The surface this nanobody covers, on a DNA ligase D 3'-phosphoesterase domain-containing protein from a Candidatus Aenigmatarchaeota archaeon, is built from strands and neighbouring loops. It mixes hydrophobic side chains with charged and polar ones. All structures and binding effects here are computational estimates that experiments would have to confirm.

Target sequence: MPEKKKIFVVHDHRSKQHHFDFRLQWKGSLKSWAIPKKIDPKNLTSRKLAIPTENHPLSYASFQGTIQEGYGKGTVKIWDSGEWEPISLKENKWVFTLKGKRLKGTFVLVRFPAGWLFFKKKS

Starting nanobody: QVQLVETGGGLVQPGGSLKLSCAASGSSVTSYYMGWYRQAPGKQRELVATMNPRGNTLSEDSVKGRFTISRDNAKNTVYLQMNSLKPEDTAVYYCNAIRIGPYLQDYWGQGTQVTVSS

Structure prediction before any mutation:
Amino acid sequence: MPEKKKIFVVHDHRSKQHHFDFRLQWKGSLKSWAIPKKIDPKNLTSRKLAIPTENHPLSYASFQGTIQEGYGKGTVKIWDSGEWEPISLKENKWVFTLKGKRLKGTFVLVRFPAGWLFFKKKS
Amino acid sequence: QVQLVETGGGLVQPGGSLKLSCAASGSSVTSYYMGWYRQAPGKQRELVATMNPRGNTLSEDSVKGRFTISRDNAKNTVYLQMNSLKPEDTAVYYCNAIRIGPYLQDYWGQGTQVTVSS
Repeated sequence: MPEKKKIFVVHDHRSKQHHFDFRLQWKGSLKSWAIPKKIDPKNLTSRKLAIPTENHPLSYASFQGTIQEGYGKGTVKIWDSGEWEPISLKENKWVFTLKGKRLKGTFVLVRFPAGWLFFKKKS
Repeated sequence: QVQLVETGGGLVQPGGSLKLSCAASGSSVTSYYMGWYRQAPGKQRELVATMNPRGNTLSEDSVKGRFTISRDNAKNTVYLQMNSLKPEDTAVYYCNAIRIGPYLQDYWGQGTQVTVSS
């Protein structure tokens, strides 16, 4: 049986200020969150605020370059990418694996009324 | 743009309480994800509590039940009520304001020291 891969990408978005965009391929698009604070590969268990943003087309996963005008103006680079696999997907809690170059292992996106938190699950 | 000024830090005994204030100017606190972060010596700055623009709140597990973020929109001020303080809560506490727009807006106050010791 051929295994369908699901991709993730982390975009490093630089304009006047710097943030990360975390994107998961899901149901034909890139489900996306802005992560305003630096993702530090040396401290992935620290919980980061994640702000949901609009879905993007799958073709955006390979995008790098400069957005000249409007929302998202600035320079976008791929900071990490790879495959992801769901472990448990509930309305308010997504547990999944990432197989990236930098982000590897089990990660969590959990929703609270105030927003989402993104972090690596402690082993 | 918003400017943030924290007050209310100080020295307190274990089990005591403090209330931190973050006075904002230049823009309404209701336009931002407002938050309290702390940084102990030799450690990275970590999220303590946050409030979204609609007023919904979240506190980190290590402080849940002890610390509460709140705001007063008329005074354009955000608070952190800290109860049952422990020596582990010793840190500089920073107010933060985040808004996602055409680009990220991420503002910090200067911080206020909280020291919990006998």

Numbering runs sequentially along each chain, without an antibody scheme. Every mutation is in the binder, and each step starts from the best design so far.

## Step 1: R54K+I100L

Q: R54 in CDR2 has no lasting target contact, while I100 in CDR3 rests against the target's I51. What does R54K+I100L do?

A: It scores above the starting design, and both mutations are kept. K54 also lacks a stable contact, and L100 still meets I51. Leucine may fit that hydrophobic spot better, but the two effects cannot be separated.

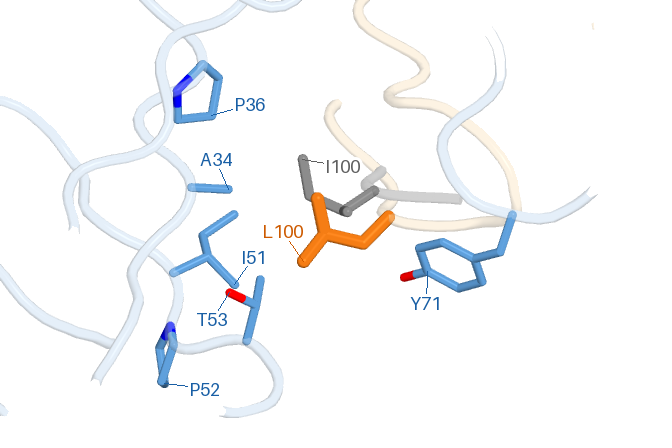
I100L near the target's A34, P36 and I51, with the old side chain gray, the new one orange and target residues blue. These views use one predicted model apiece and draw its polar contacts as dashes; the text counts only contacts that most of the models share.

## Step 2: Y33L+N52Y

Q: Y33 in CDR1 lies against the target's L49 and I51. N52 in CDR2 hydrogen-bonds to the target's P113 backbone and touches A114. How does Y33L+N52Y fare?

A: The pair is predicted to be very harmful and is dropped. No reliable binding pose emerges. Losing the aromatic ring, replacing a small hydrogen-bonding group with a bulky one, or both could be responsible.

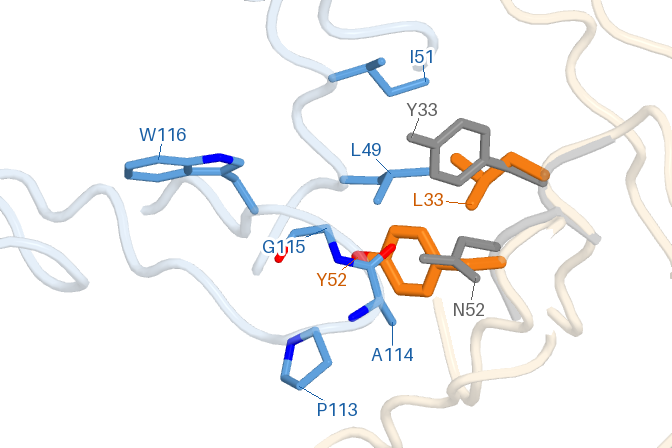
Y33L+N52Y laid onto the earlier design's pose, near the target's L49, I51, P113 and A114.

## Step 3: L104I

Q: L104 in CDR3 contacts the target's H19 and P36. What happens with L104I?

A: The variant scores about level with the best design so far, so leucine stays. Isoleucine keeps both contacts, although the binder's Y103 loses its hydrogen bond to the target's K16. Either hydrophobic shape seems to serve.

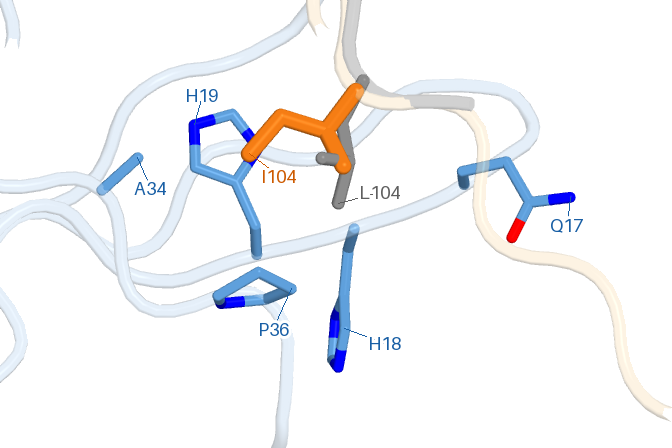
L104I beside the target's Q17, H19 and P36.

## Step 4: N56G

Q: N56 in CDR2 leans on the target's P113 and A114. What is the effect of N56G?

A: It is predicted to be helpful and is carried forward. Glycine only grazes those residues, but the binder's T57 gains a backbone-to-backbone hydrogen bond with A114. The binder's Y33 loses contact with the target's L49. Glycine's small size and flexibility probably let the two backbones pair.

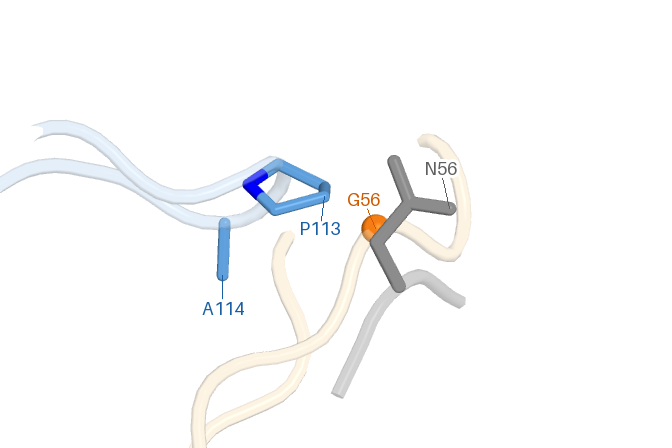
N56G next to the target's P113 and A114.

## Step 5: L104I

Q: With G56 in place, L104 touches the target's Q17 as well as H19 and P36. How does L104I do now?

A: Again the predicted effect is neutral, and leucine remains. I104 holds H19 and P36 but not Q17, and the binder's L100 loses a contact with the target's A34. Those losses appear to cost little.

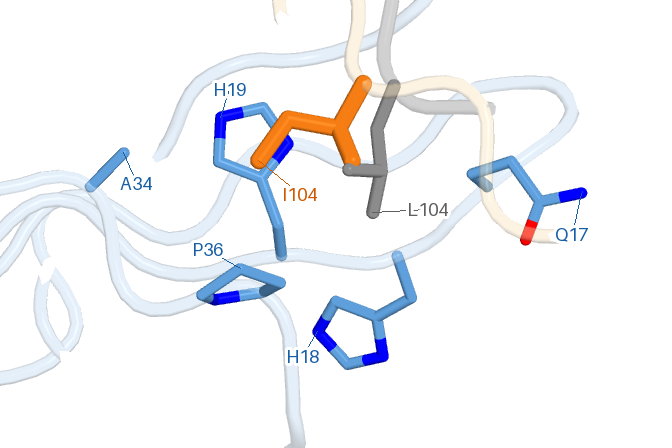
L104I among the target's Q17, H19, A34 and P36.

## Step 6: I98S

Q: I98 in CDR3 sits against the target's P36. What follows from I98S?

A: The design scores far below the best so far and is discarded. Its pose becomes uncertain. Small, polar serine probably cannot supply the hydrophobic surface that the proline ring needs.

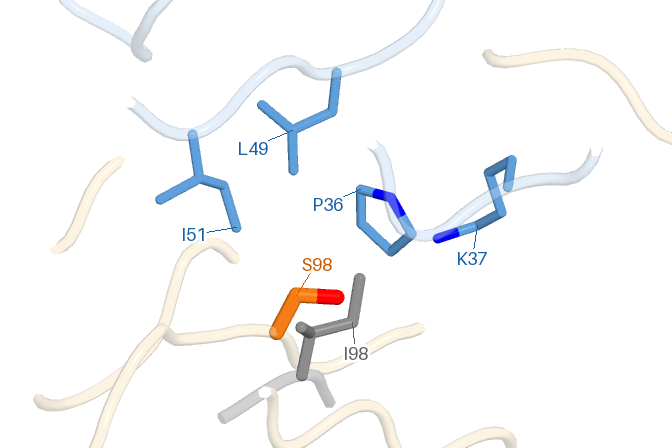
I98S near the target's P36, K37, L49 and I51.

## Step 7: G56Y+P102R

Q: G56 lightly brushes the target's P113 and A114, and P102 in CDR3 forms a backbone hydrogen bond with the target's G72. What about G56Y+P102R?

A: Together they are predicted to be harmful, and neither is kept. R102 retains the G72 bond, Y56 rests on P113 and A114, and the binder's Y33 regains the target's L49. However, the binder loses T57's bond to A114, E60's salt bridge to the target's R47, and L100's contact with the target's A34. Tyrosine may hold CDR2 away, or removing proline may loosen CDR3.

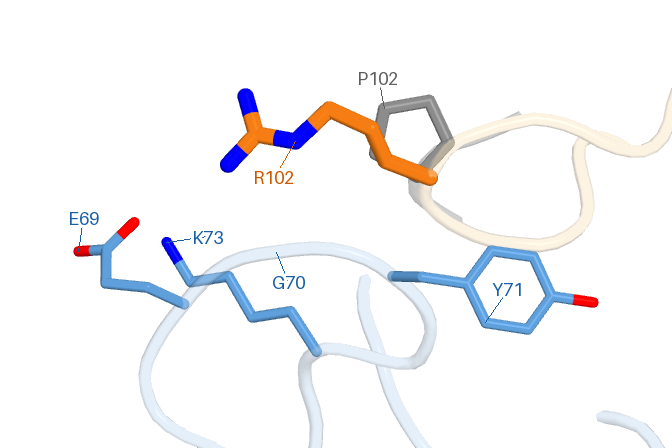
P102R near the target's G70, Y71 and K73.

## Step 8: L58V

Q: L58 in CDR2 nestles against the target's F112 and L117. How does L58V compare?

A: It scores far below the best design so far, so L58 stays. Valine still touches both residues and adds the target's A114, while the binder's Y33 regains the target's L49. Yet the binder's T57 loses its backbone bond to A114. The shorter, beta-branched side chain may seat CDR2 differently, although the contacts only partly explain so large a drop.

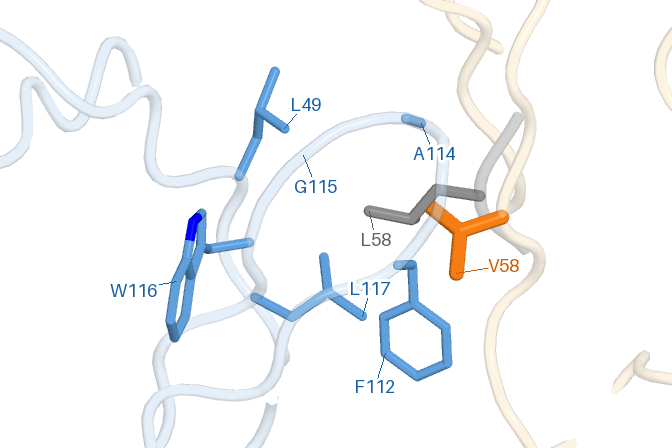
L58V beside the target's F112, A114 and L117.

## Step 9: T50V

Q: T50 in CDR2 makes only glancing contact with the target's L49 and A114. What does T50V change?

A: This variant scores above the best design so far and replaces it. V50 and the binder's framework L47 now both press against the target's L49, and the binder's L58 extends its contacts to the target's A114 and G115. Exchanging a hydroxyl for a methyl group likely completes a hydrophobic cluster without adding much bulk.

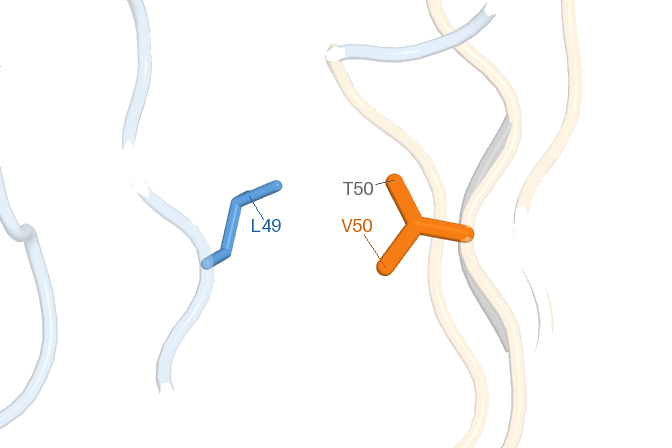
T50V next to the target's L49.

## Step 10: D106F

Q: D106 in CDR3 forms a salt bridge with the target's K37. What comes of D106F?

A: The mutation is predicted to be very harmful and is set aside. No dependable pose is found. Phenylalanine removes the lysine's charge partner and adds a large ring, either of which could disrupt binding.

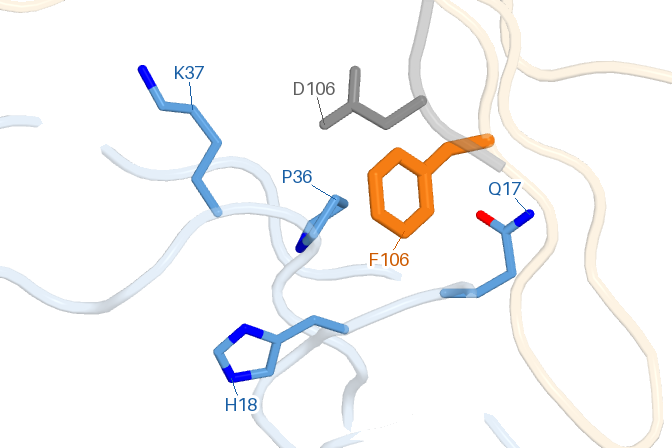
D106F near the target's Q17, P36 and K37.

## Step 11: Y33S+I98H

Q: The binder's Y33 contacts the target's I51, and its I98 contacts the target's P36. How does Y33S+I98H turn out?

A: The pair scores far below the best design so far and is dropped. The model cannot place this binder with confidence. Both mutations put more polar groups against hydrophobic partners, a plausible cause, though their shares are unknown.

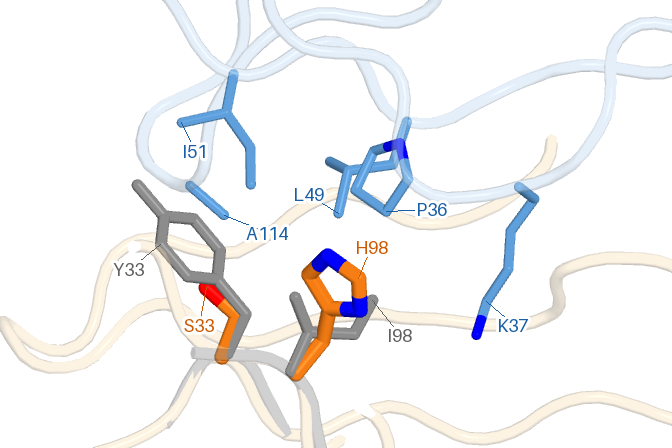
Y33S+I98H laid onto the earlier design's pose, near the target's P36, L49 and I51.

## Step 12: I98V

Q: I98 still rests on the target's P36. What does I98V do?

A: It is predicted to be harmless but no better, so isoleucine stays. Valine keeps the P36 contact. The binder's Y33 regains the target's L49, while its L58 loses the target's G115. Compared with serine, this suggests that hydrophobic character matters more here than exact length.

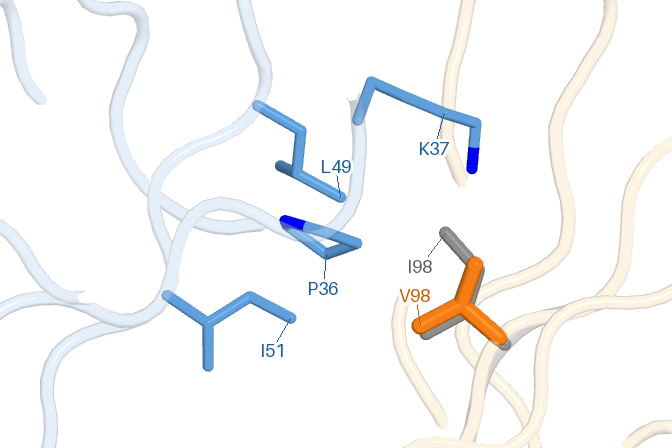
I98V near the target's P36, L49 and I51.

## Step 13: G101D

Q: G101 in CDR3 just skims the target's Y71. What is the result of G101D?

A: It scores about the same as the best design so far and is not adopted. Aspartate also hardly meets Y71, and the binder's L104 loses contact with the target's P36. The new charge probably stays exposed to water.

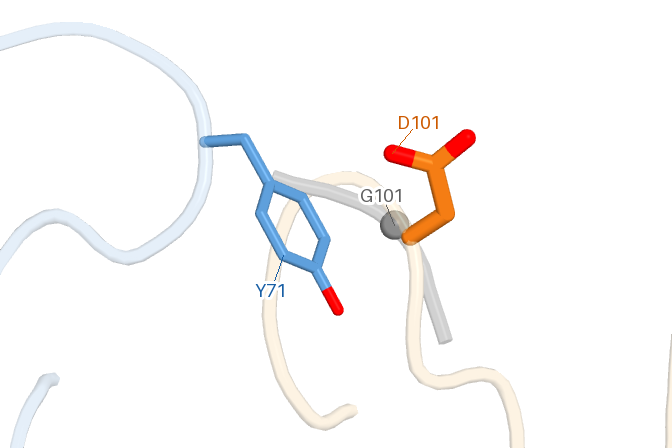
G101D beside the target's Y71.

## Step 14: Y33V

Q: Y33 in CDR1 lies on the target's I51. How does Y33V perform?

A: It is predicted to be very harmful, and tyrosine is retained. The pose is no longer well defined. Valine is hydrophobic too, so the tyrosine's reach or broad ring probably matters, which also fits the paired leucine and serine variants.

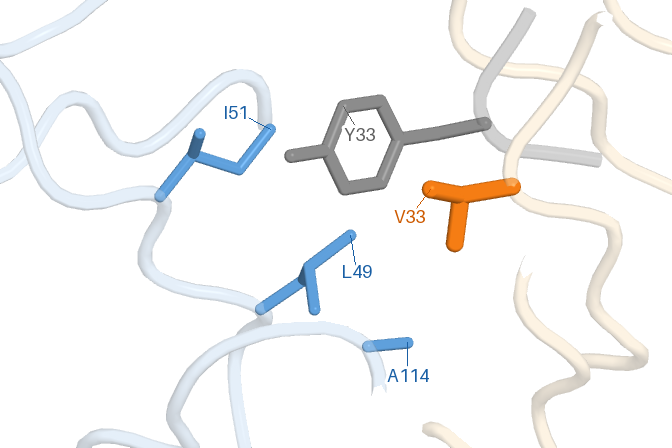
Y33V near the target's L49, I51 and A114.

## Step 15: V50T+P102R

Q: The binder's V50 contacts the target's L49, and its P102 bonds to the target's G72 backbone. What happens with V50T+P102R?

A: The variant scores far below the best design so far and is discarded. R102 keeps the G72 bond, but T50 only grazes the target's L49 and A114. The binder's L47 loses L49, and its T57 and L58 lose their links to A114. Undoing the valine of step 9 likely explains part of this. P102R is never tried alone, so its share is uncertain.

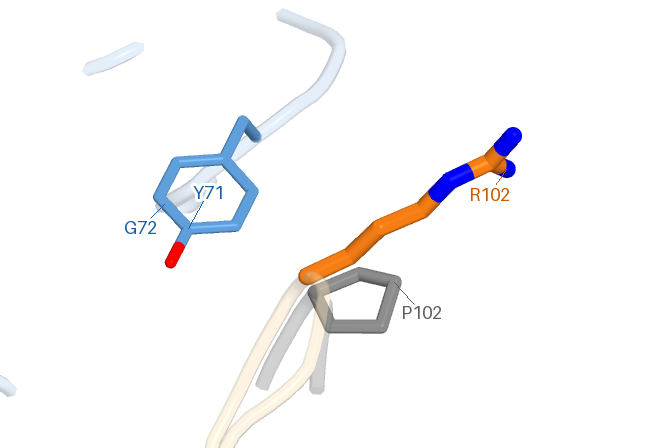
P102R near the target's Y71 and G72.

## The final design

The best design overall carries T50V+R54K+N56G+I100L. It scores far above the start and has a confidently predicted interface.

Final sequence: QVQLVETGGGLVQPGGSLKLSCAASGSSVTSYYMGWYRQAPGKQRELVAVMNPKGGTLSEDSVKGRFTISRDNAKNTVYLQMNSLKPEDTAVYYCNAIRLGPYLQDYWGQGTQVTVSS

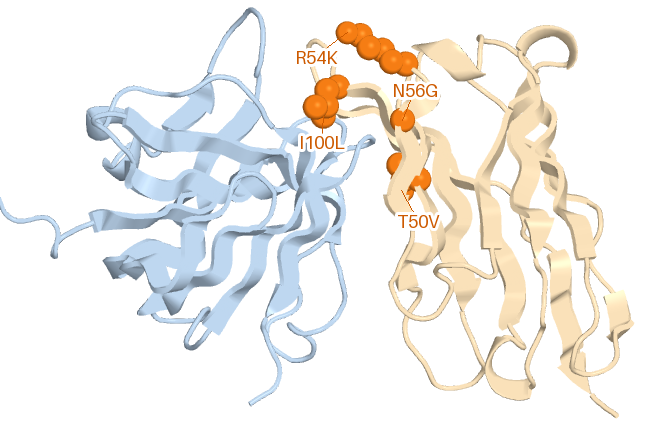
The whole final complex, with the target pale blue, the binder pale orange and side chains that differ from the start as orange spheres.

## What this target wants

The predictions favor hydrophobic side chains over the target's L49, I51, F112 and L117. In the binder, that means tyrosine at 33, valine at 50 and leucine at 58, supported by L47 and L100. Binder position 98 needs a hydrophobic residue against the target's P36, with isoleucine and valine both serving, while 104 accepts leucine or isoleucine.

Polar contacts surround this core. The binder's D106 pairs with the target's K37, and its E60 and D61 with the target's R47. Glycine at binder position 56 appears to let T57 bond to the target's A114 backbone. The binder's N52 and P102 also bond to the target's backbone, though neither is tested alone.

The predictions argue against shrinking the binder's Y33 or L58, placing polar groups at 50 or 98, and trading D106 for a bulky nonpolar residue.